# Substitutions in a minibinder against a bacterial MmcQ/YjbR family protein

Our target is a bacterial DNA-binding protein of the MmcQ/YjbR family.

Target sequence: MTGKQFSELALSFPGTETVPHFERIGFKISGRRMFATYLEKDNSCNIFFTPAEQRLFCKMSKSGIYPVPNKWGEKGATTFDLNTVDMSLVREALYSAYNTVLNSFPKK

Starting binder sequence: SEEIKKVIENAKSNFEDYELWIKERDTSEEDIDELLDAAMDEFMAAVSGYPEEERKEFKKEAKKILKKIKKRLLSQ

Predicted complex (target, then binder):
Amino acid sequence: MTGKQFSELALSFPGTETVPHFERIGFKISGRRMFATYLEKDNSCNIFFTPAEQRLFCKMSKSGIYPVPNKWGEKGATTFDLNTVDMSLVREALYSAYNTVLNSFPKK
Amino acid sequence: SEEIKKVIENAKSNFEDYELWIKERDTSEEDIDELLDAAMDEFMAAVSGYPEEERKEFKKEAKKILKKIKKRLLSQ
Repeated sequence: MTGKQFSELALSFPGTETVPHFERIGFKISGRRMFATYLEKDNSCNIFFTPAEQRLFCKMSKSGIYPVPNKWGEKGATTFDLNTVDMSLVREALYSAYNTVLNSFPKK
Repeated sequence: SEEIKKVIENAKSNFEDYELWIKERDTSEEDIDELLDAAMDEFMAAVSGYPEEERKEFKKEAKKILKKIKKRLLSQ
């Protein structure tokens, strides 16, 4: 999938906005932490999971879905190669991470 | 310059977003140090195209920001 397709998908979740994130584009709900980033250099994204979510999605594509190679990766930050991973799987992963952030600050 | 000031403000915002992530979890002091070190590495990679004098200033300012963040995390 393209970077444009990824951005449109991430922004389709209600309340999502873009922010600069170093050399990446970050995606977040205002007042909450980022749940995903996009890097144009290699057409990849990072999706910020719980450890349980990370284990689930990494099993679905060993070559295309893998932890970031630092402490953030150990804590759930996960790289998706957008050149190889199906859009439907990326959508499912984004929705999971988005809902985790959304549920961290319940409206009530 | 205005560009340098904006780079530092964006870095501060990005580091503060990581602070929110760390707060969501019961994160040990040792893990906090490693996470903030990795965030510094990410910032320094992002500014690697700047002249050395500016990169030194960026690192100096980022250290101040990350020290304040660590103090907030440990005081909770």

All the structures and effects on binding described here are computed predictions, not laboratory measurements.

## Trial 1: R25Q

We begin in a binder loop, where R25 becomes glutamine. The arginine hydrogen-bonds to the backbone of target F49 and K75, but sits near another positive charge, target R33.

The substitution is predicted to be harmless. Glutamine only grazes K75, so perhaps those bonds matter little, or relief from repulsion offsets their loss. The starting design remains our reference, the best design so far.

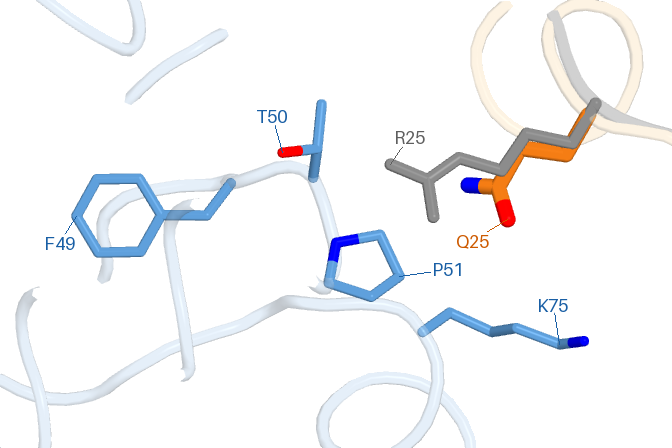
R25Q near target F49, T50, P51 and K75, with the old side chain gray, the new one orange and target residues blue. Only one of the repeated predictions is pictured each time, with dashes for its possible hydrogen bonds; the text counts only contacts that most of the models share.

## Trial 2: L20F and L35V

Now we change two leucines. L20, in the binder's first helix, rests against target R33, while L35, in its second, touches target K71, W72 and K75.

This design ranks far lower. F20 extends its reach to target R32 and K107, while the shorter V35 lets go of K75. Looser packing against the target helix may be the cost, though either substitution could be responsible.

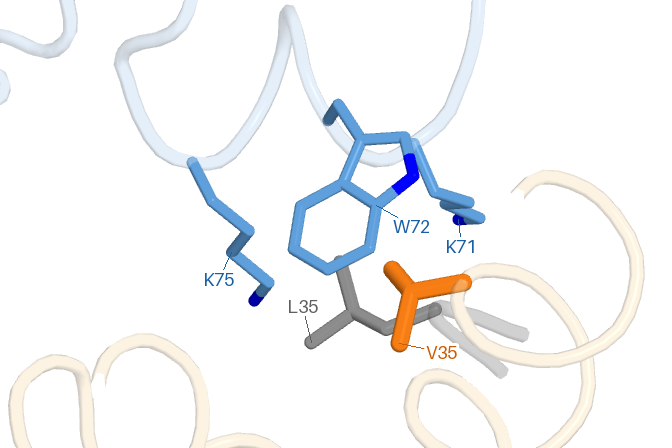
L35V beside target K71, W72 and K75.

## Trial 3: D31L and F43W

In the binder's second helix, D31 forms salt bridges with target K71 and K75, and F43 leans on target F22. They become leucine and tryptophan.

The predicted effect is strongly negative. Both keep their neighbors, but leucine cannot form salt bridges, and binder N14 and F15 no longer lie against target F22. Lost charge pairing and crowding by tryptophan are both plausible causes.

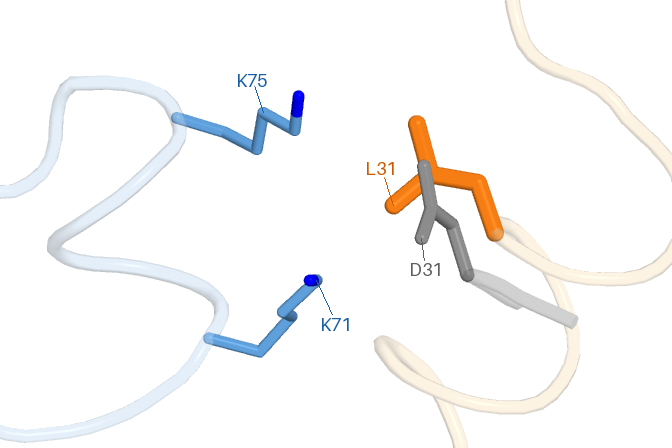
D31L with target K71 and K75.

## Trial 4: R25V

Back in the binder loop, a small, branched valine replaces the arginine that bonds to the backbone of target F49 and K75.

The ranking hardly moves, and we keep the reference. V25 has no lasting contact with the target, which suggests that the arginine contributes little on balance.

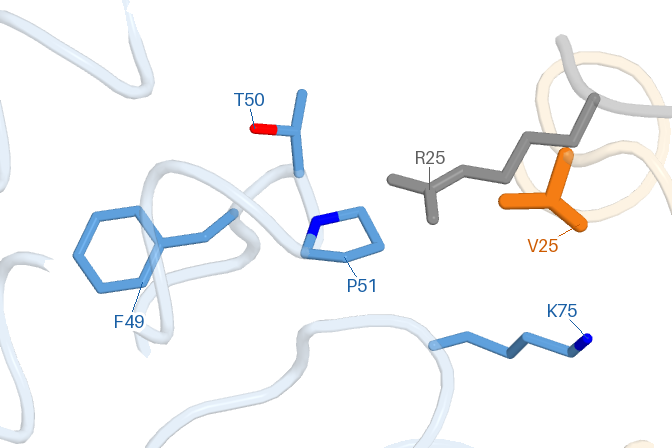
R25V near target F49, T50, P51 and K75.

## Trial 5: F15W and A38S

Here each of the binder's first two helices takes a substitution. F15, which touches target F22, grows to tryptophan, and A38, which touches target N70, becomes serine.

Together they are predicted to be very harmful. W15 only brushes F22, S38 only brushes target N70 and W72, and binder E42 loses its salt bridge to target R24. The larger ring may fit poorly, and serine tends to destabilize helices, but we cannot separate these effects.

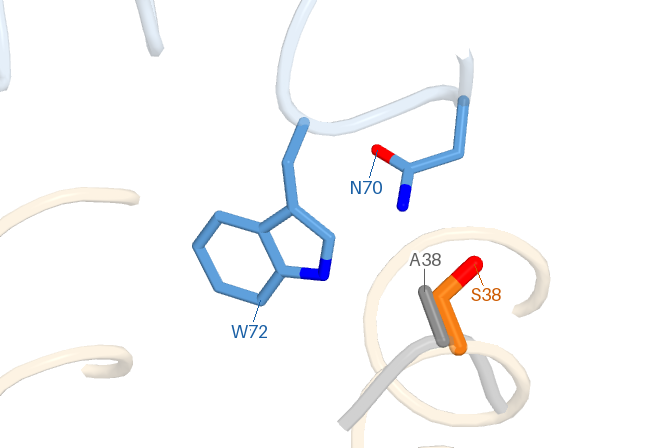
A38S beside target N70 and W72.

## Trial 6: W21F

W21, in the binder's first helix, lies among target R33, F48, W72 and K75. We swap it for phenylalanine, a smaller aromatic residue.

The design ranks higher, and W21F is carried forward in a new reference. F21 keeps the same partners. Binder Y18 now reaches target F22, and binder N10 and N14 hydrogen-bond to the backbone of target P20, although binder A38 eases away from target N70. The smaller ring may let the first helix settle more snugly.

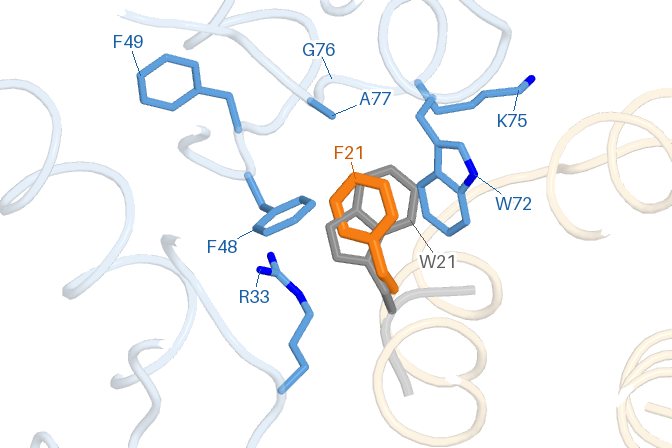
W21F among target R33, F48, F49, W72, K75, G76 and A77.

## Trial 7: D31L

D31L returns, this time alone. Recall that this binder aspartate pairs with the target lysines K71 and K75.

Against the new reference, it ranks far worse. Leucine touches both lysines without balancing their charge, and binder N10 loses its bond to target P20. With the substitution isolated, the missing salt bridges are the likely explanation.

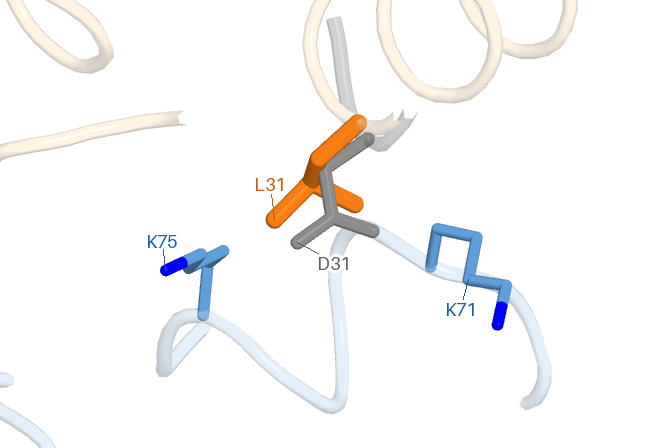
D31L next to target K71 and K75.

## Trial 8: D31Y

What about tyrosine in place of that same salt-bridging aspartate? It is large and neutral, with a hydroxyl group.

This too is predicted to be very harmful. Y31 touches both lysines and hydrogen-bonds to target E74 and the K71 backbone, while binder N10 and N14 lose their bonds to target P20. Neutral hydrogen bonds apparently cannot stand in for a negative charge here.

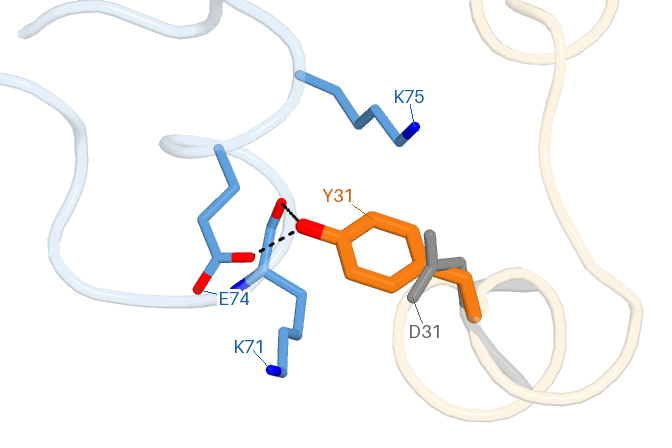
D31Y with target K71, E74 and K75.

## Trial 9: D17S and E42R

Binder D17, in the first helix, forms a salt bridge with target K28, touches R33 and M34, and bonds to the M34 backbone. Binder E42, in the second, touches target F22 and pairs with R24. They become serine and arginine.

The pair ranks far lower. The binder cannot be placed reliably on the target, so we have no new contacts to read. Chemistry suggests that serine gives up the attraction to K28 and arginine repels R24.

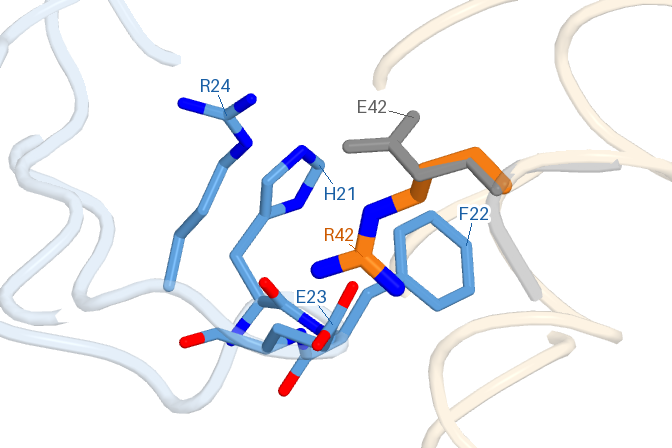
E42R, with the variant overlaid on the earlier design's pose, near target H21, F22, E23 and R24.

## Trial 10: R25Q

We revisit R25Q with F21 in place. In this reference, the binder arginine lies against target K75 and bonds to the backbone there and at F49.

The predicted effect is about neutral, and the reference stays. Q25 keeps the K75 bond and touches target P51. Binder N10 and N14 lose their bonds to target P20, so those look dispensable.

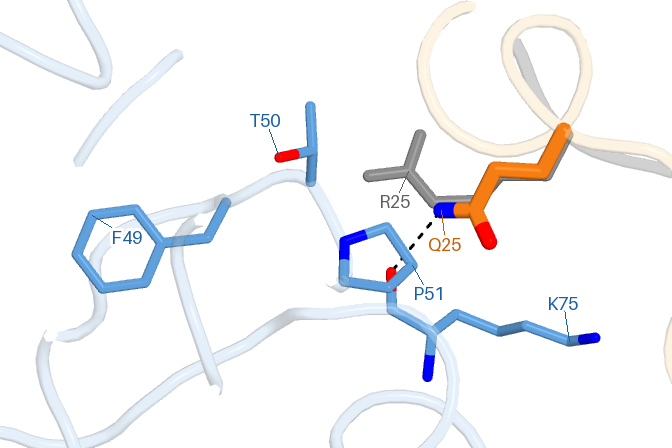
R25Q alongside target F49, T50, P51 and K75.

## Trial 11: T27G and L35K

T27, a binder loop residue that skims target K75, becomes glycine. Binder L35, nestled against target K71, W72 and K75, becomes lysine.

The result ranks much worse. G27 makes no stable contact, and binder positions 21, 31 and 35 all lose their packing with K75. A positive charge probably sits badly among the target's lysines, though glycine may also loosen the loop.

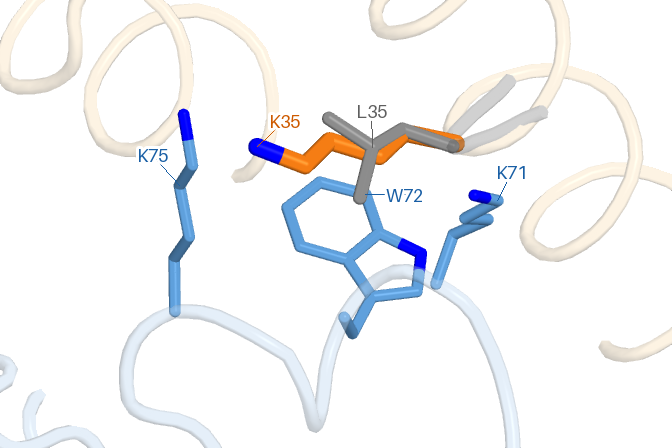
L35K beside target K71, W72 and K75.

## Trial 12: R25W and F43M

Tryptophan now replaces binder R25, with its bonds to the backbone of target F49 and K75. Methionine replaces binder F43, a neighbor of target F22.

Here the predicted effect is negative. W25 lies against target W72 and K75, and M43 still meets F22, but binder Y18 no longer does. Since position 25 has tolerated other residues, we might suspect the lost ring at 43, although tryptophan's bulk could also matter.

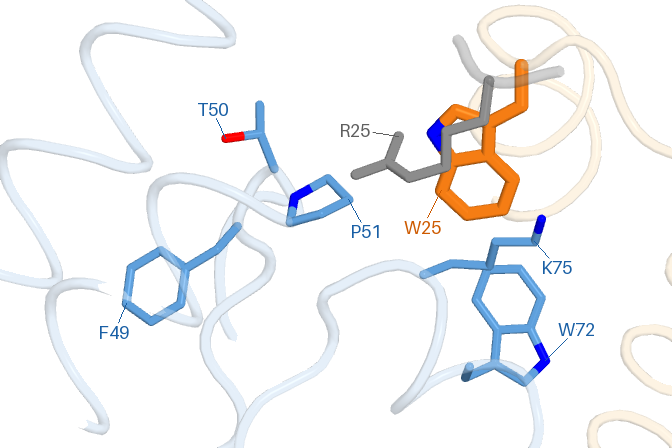
R25W near target F49, T50, P51, W72 and K75.

## Trial 13: F21M and A39I

Binder F21, surrounded by target R33, F48, W72 and K75, becomes methionine. A39, in the binder's second helix and just within reach of W72, becomes isoleucine.

The combination is predicted to be harmful. I39 now rests on W72, and M21 trades K75 for target M34, while binder Y18 loses touch with target F22. A flexible chain may fill this site less well than a flat ring, or isoleucine may nudge the helices out of position.

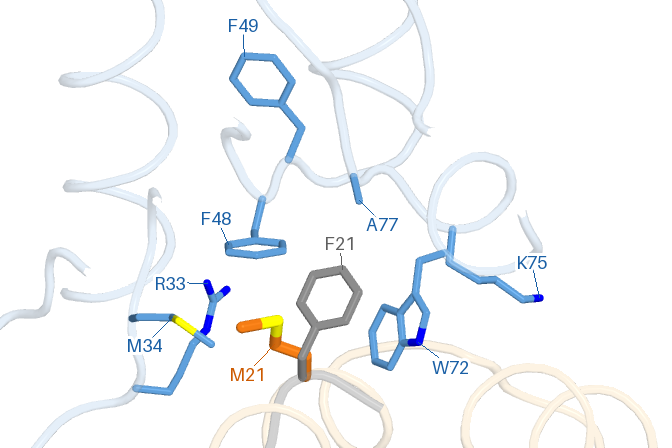
F21M among target R33, M34, F48, F49, W72, K75 and A77.

## Trial 14: P51S

Next, serine replaces the binder's own P51, a loop residue with no sustained target contact.

The substitution is predicted to be harmless, and the reference is unchanged. Serine also stays clear of the target, which probably explains the indifference.

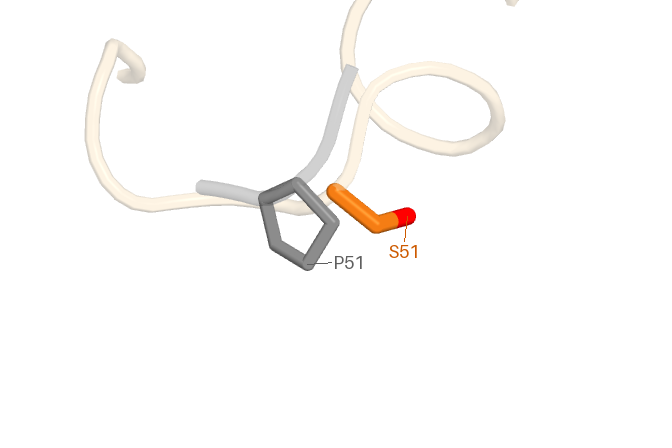
P51S, with no target residue near enough to be drawn.

## Trial 15: N14S and A38L

N14, in the binder's first helix, touches target H21 and F22 and hydrogen-bonds to H21 and the P20 backbone. Binder A38 has only glancing contact with target N70 and W72. They become serine and leucine.

This pair ranks better, and both substitutions join W21F in the reference. S14 keeps the H21 bond and the F22 contact, while L38 fits against target N70, K71 and W72. The salt bridge from binder E42 to target R24 disappears, as do backbone bonds to target P20 and W72. Leucine may fill spare room and outweigh those losses, but neither substitution is tested alone.

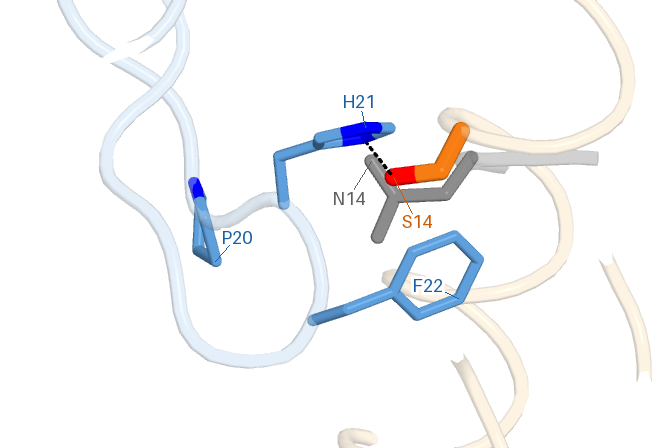
N14S beside target P20, H21 and F22.

## Trial 16: D17N and E42I

Binder D17, which pairs with target K28 and contacts R33 and M34, becomes its neutral counterpart, asparagine. Binder E42, now touching just target F22, becomes isoleucine.

The design ranks lower. N17 retains the bond to the M34 backbone but loses K28 and R33, while I42 still touches F22. The missing charge at 17 seems the likelier cause, although the trial does not isolate it.

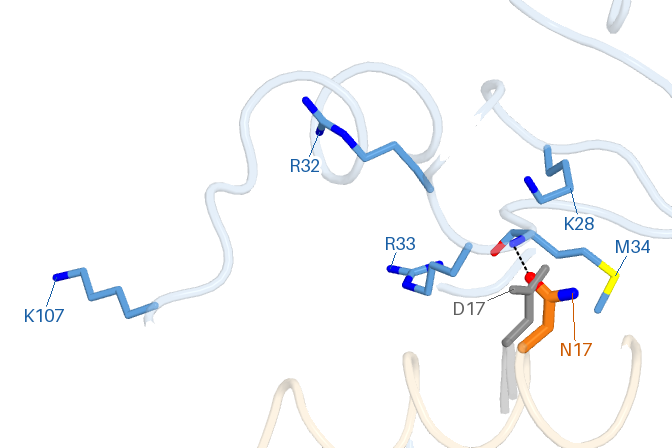
D17N with target K28, R32, R33, M34 and K107.

## Trial 17: F43R

Binder F43 sets its ring against target F22. We replace it with arginine, which is long, flexible and positive.

The predicted effect is large and negative. R43 still reaches F22, but binder F15 loses that contact, and binder Y18 loses target F48. A charge here probably disturbs a cluster of aromatic side chains.

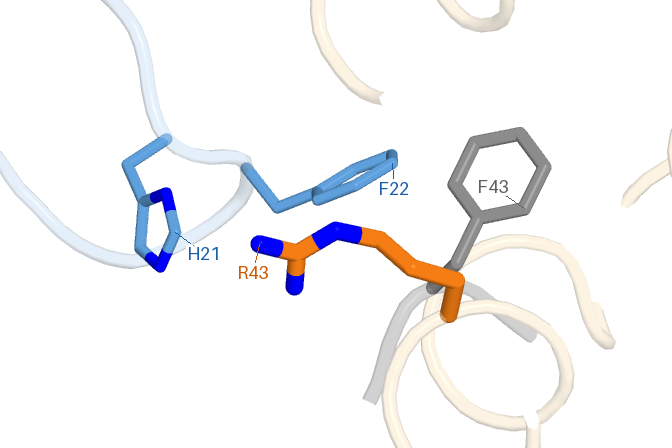
F43R next to target H21 and F22.

## The design with N14S, W21F and A38L

Our best design overall comes from trial 15. It carries N14S, W21F and A38L, ranks far higher than the start, and has a confidently predicted interface.

Final binder sequence: SEEIKKVIENAKSSFEDYELFIKERDTSEEDIDELLDLAMDEFMAAVSGYPEEERKEFKKEAKKILKKIKKRLLSQ

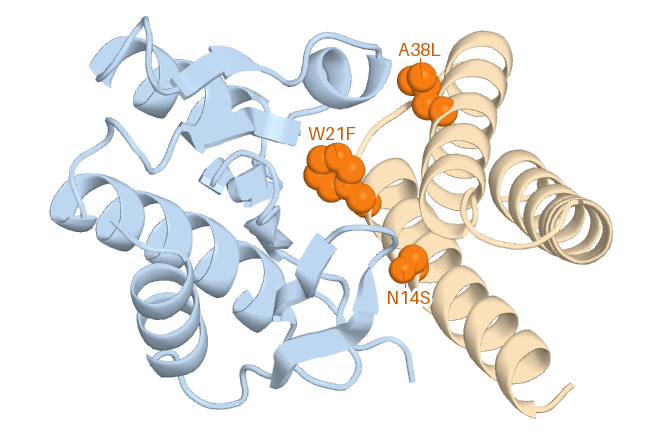
The whole final complex, with the target pale blue, the binder pale orange and side chains that differ from the start as orange spheres.

So what does this target want? The predictions favor acidic side chains facing its positive charges. The clearest case is binder D31, against target K71 and K75, where leucine and tyrosine each rank far worse. Binder D17, opposite target K28, appears to follow suit, though that evidence comes from paired substitutions. Binder E24 pairs with target R33 but is untested.

They also favor aromatic and nonpolar packing around target F22, F48 and W72. On the binder, that means phenylalanine over tryptophan at 21, and probably phenylalanines at 15 and 43 and leucine at 35, with the unvaried Y18 touching all these target rings. A small hydrogen-bonding serine at 14 and a leucine at 38 are predicted to be helpful together.

Binder loop positions 25 and 51 look tolerant, but show no gain. What the predictions advise against is removing the charge at 31, putting a positive charge at 43 or, less certainly, at 35 or 42, and adding bulk where a phenylalanine already fits.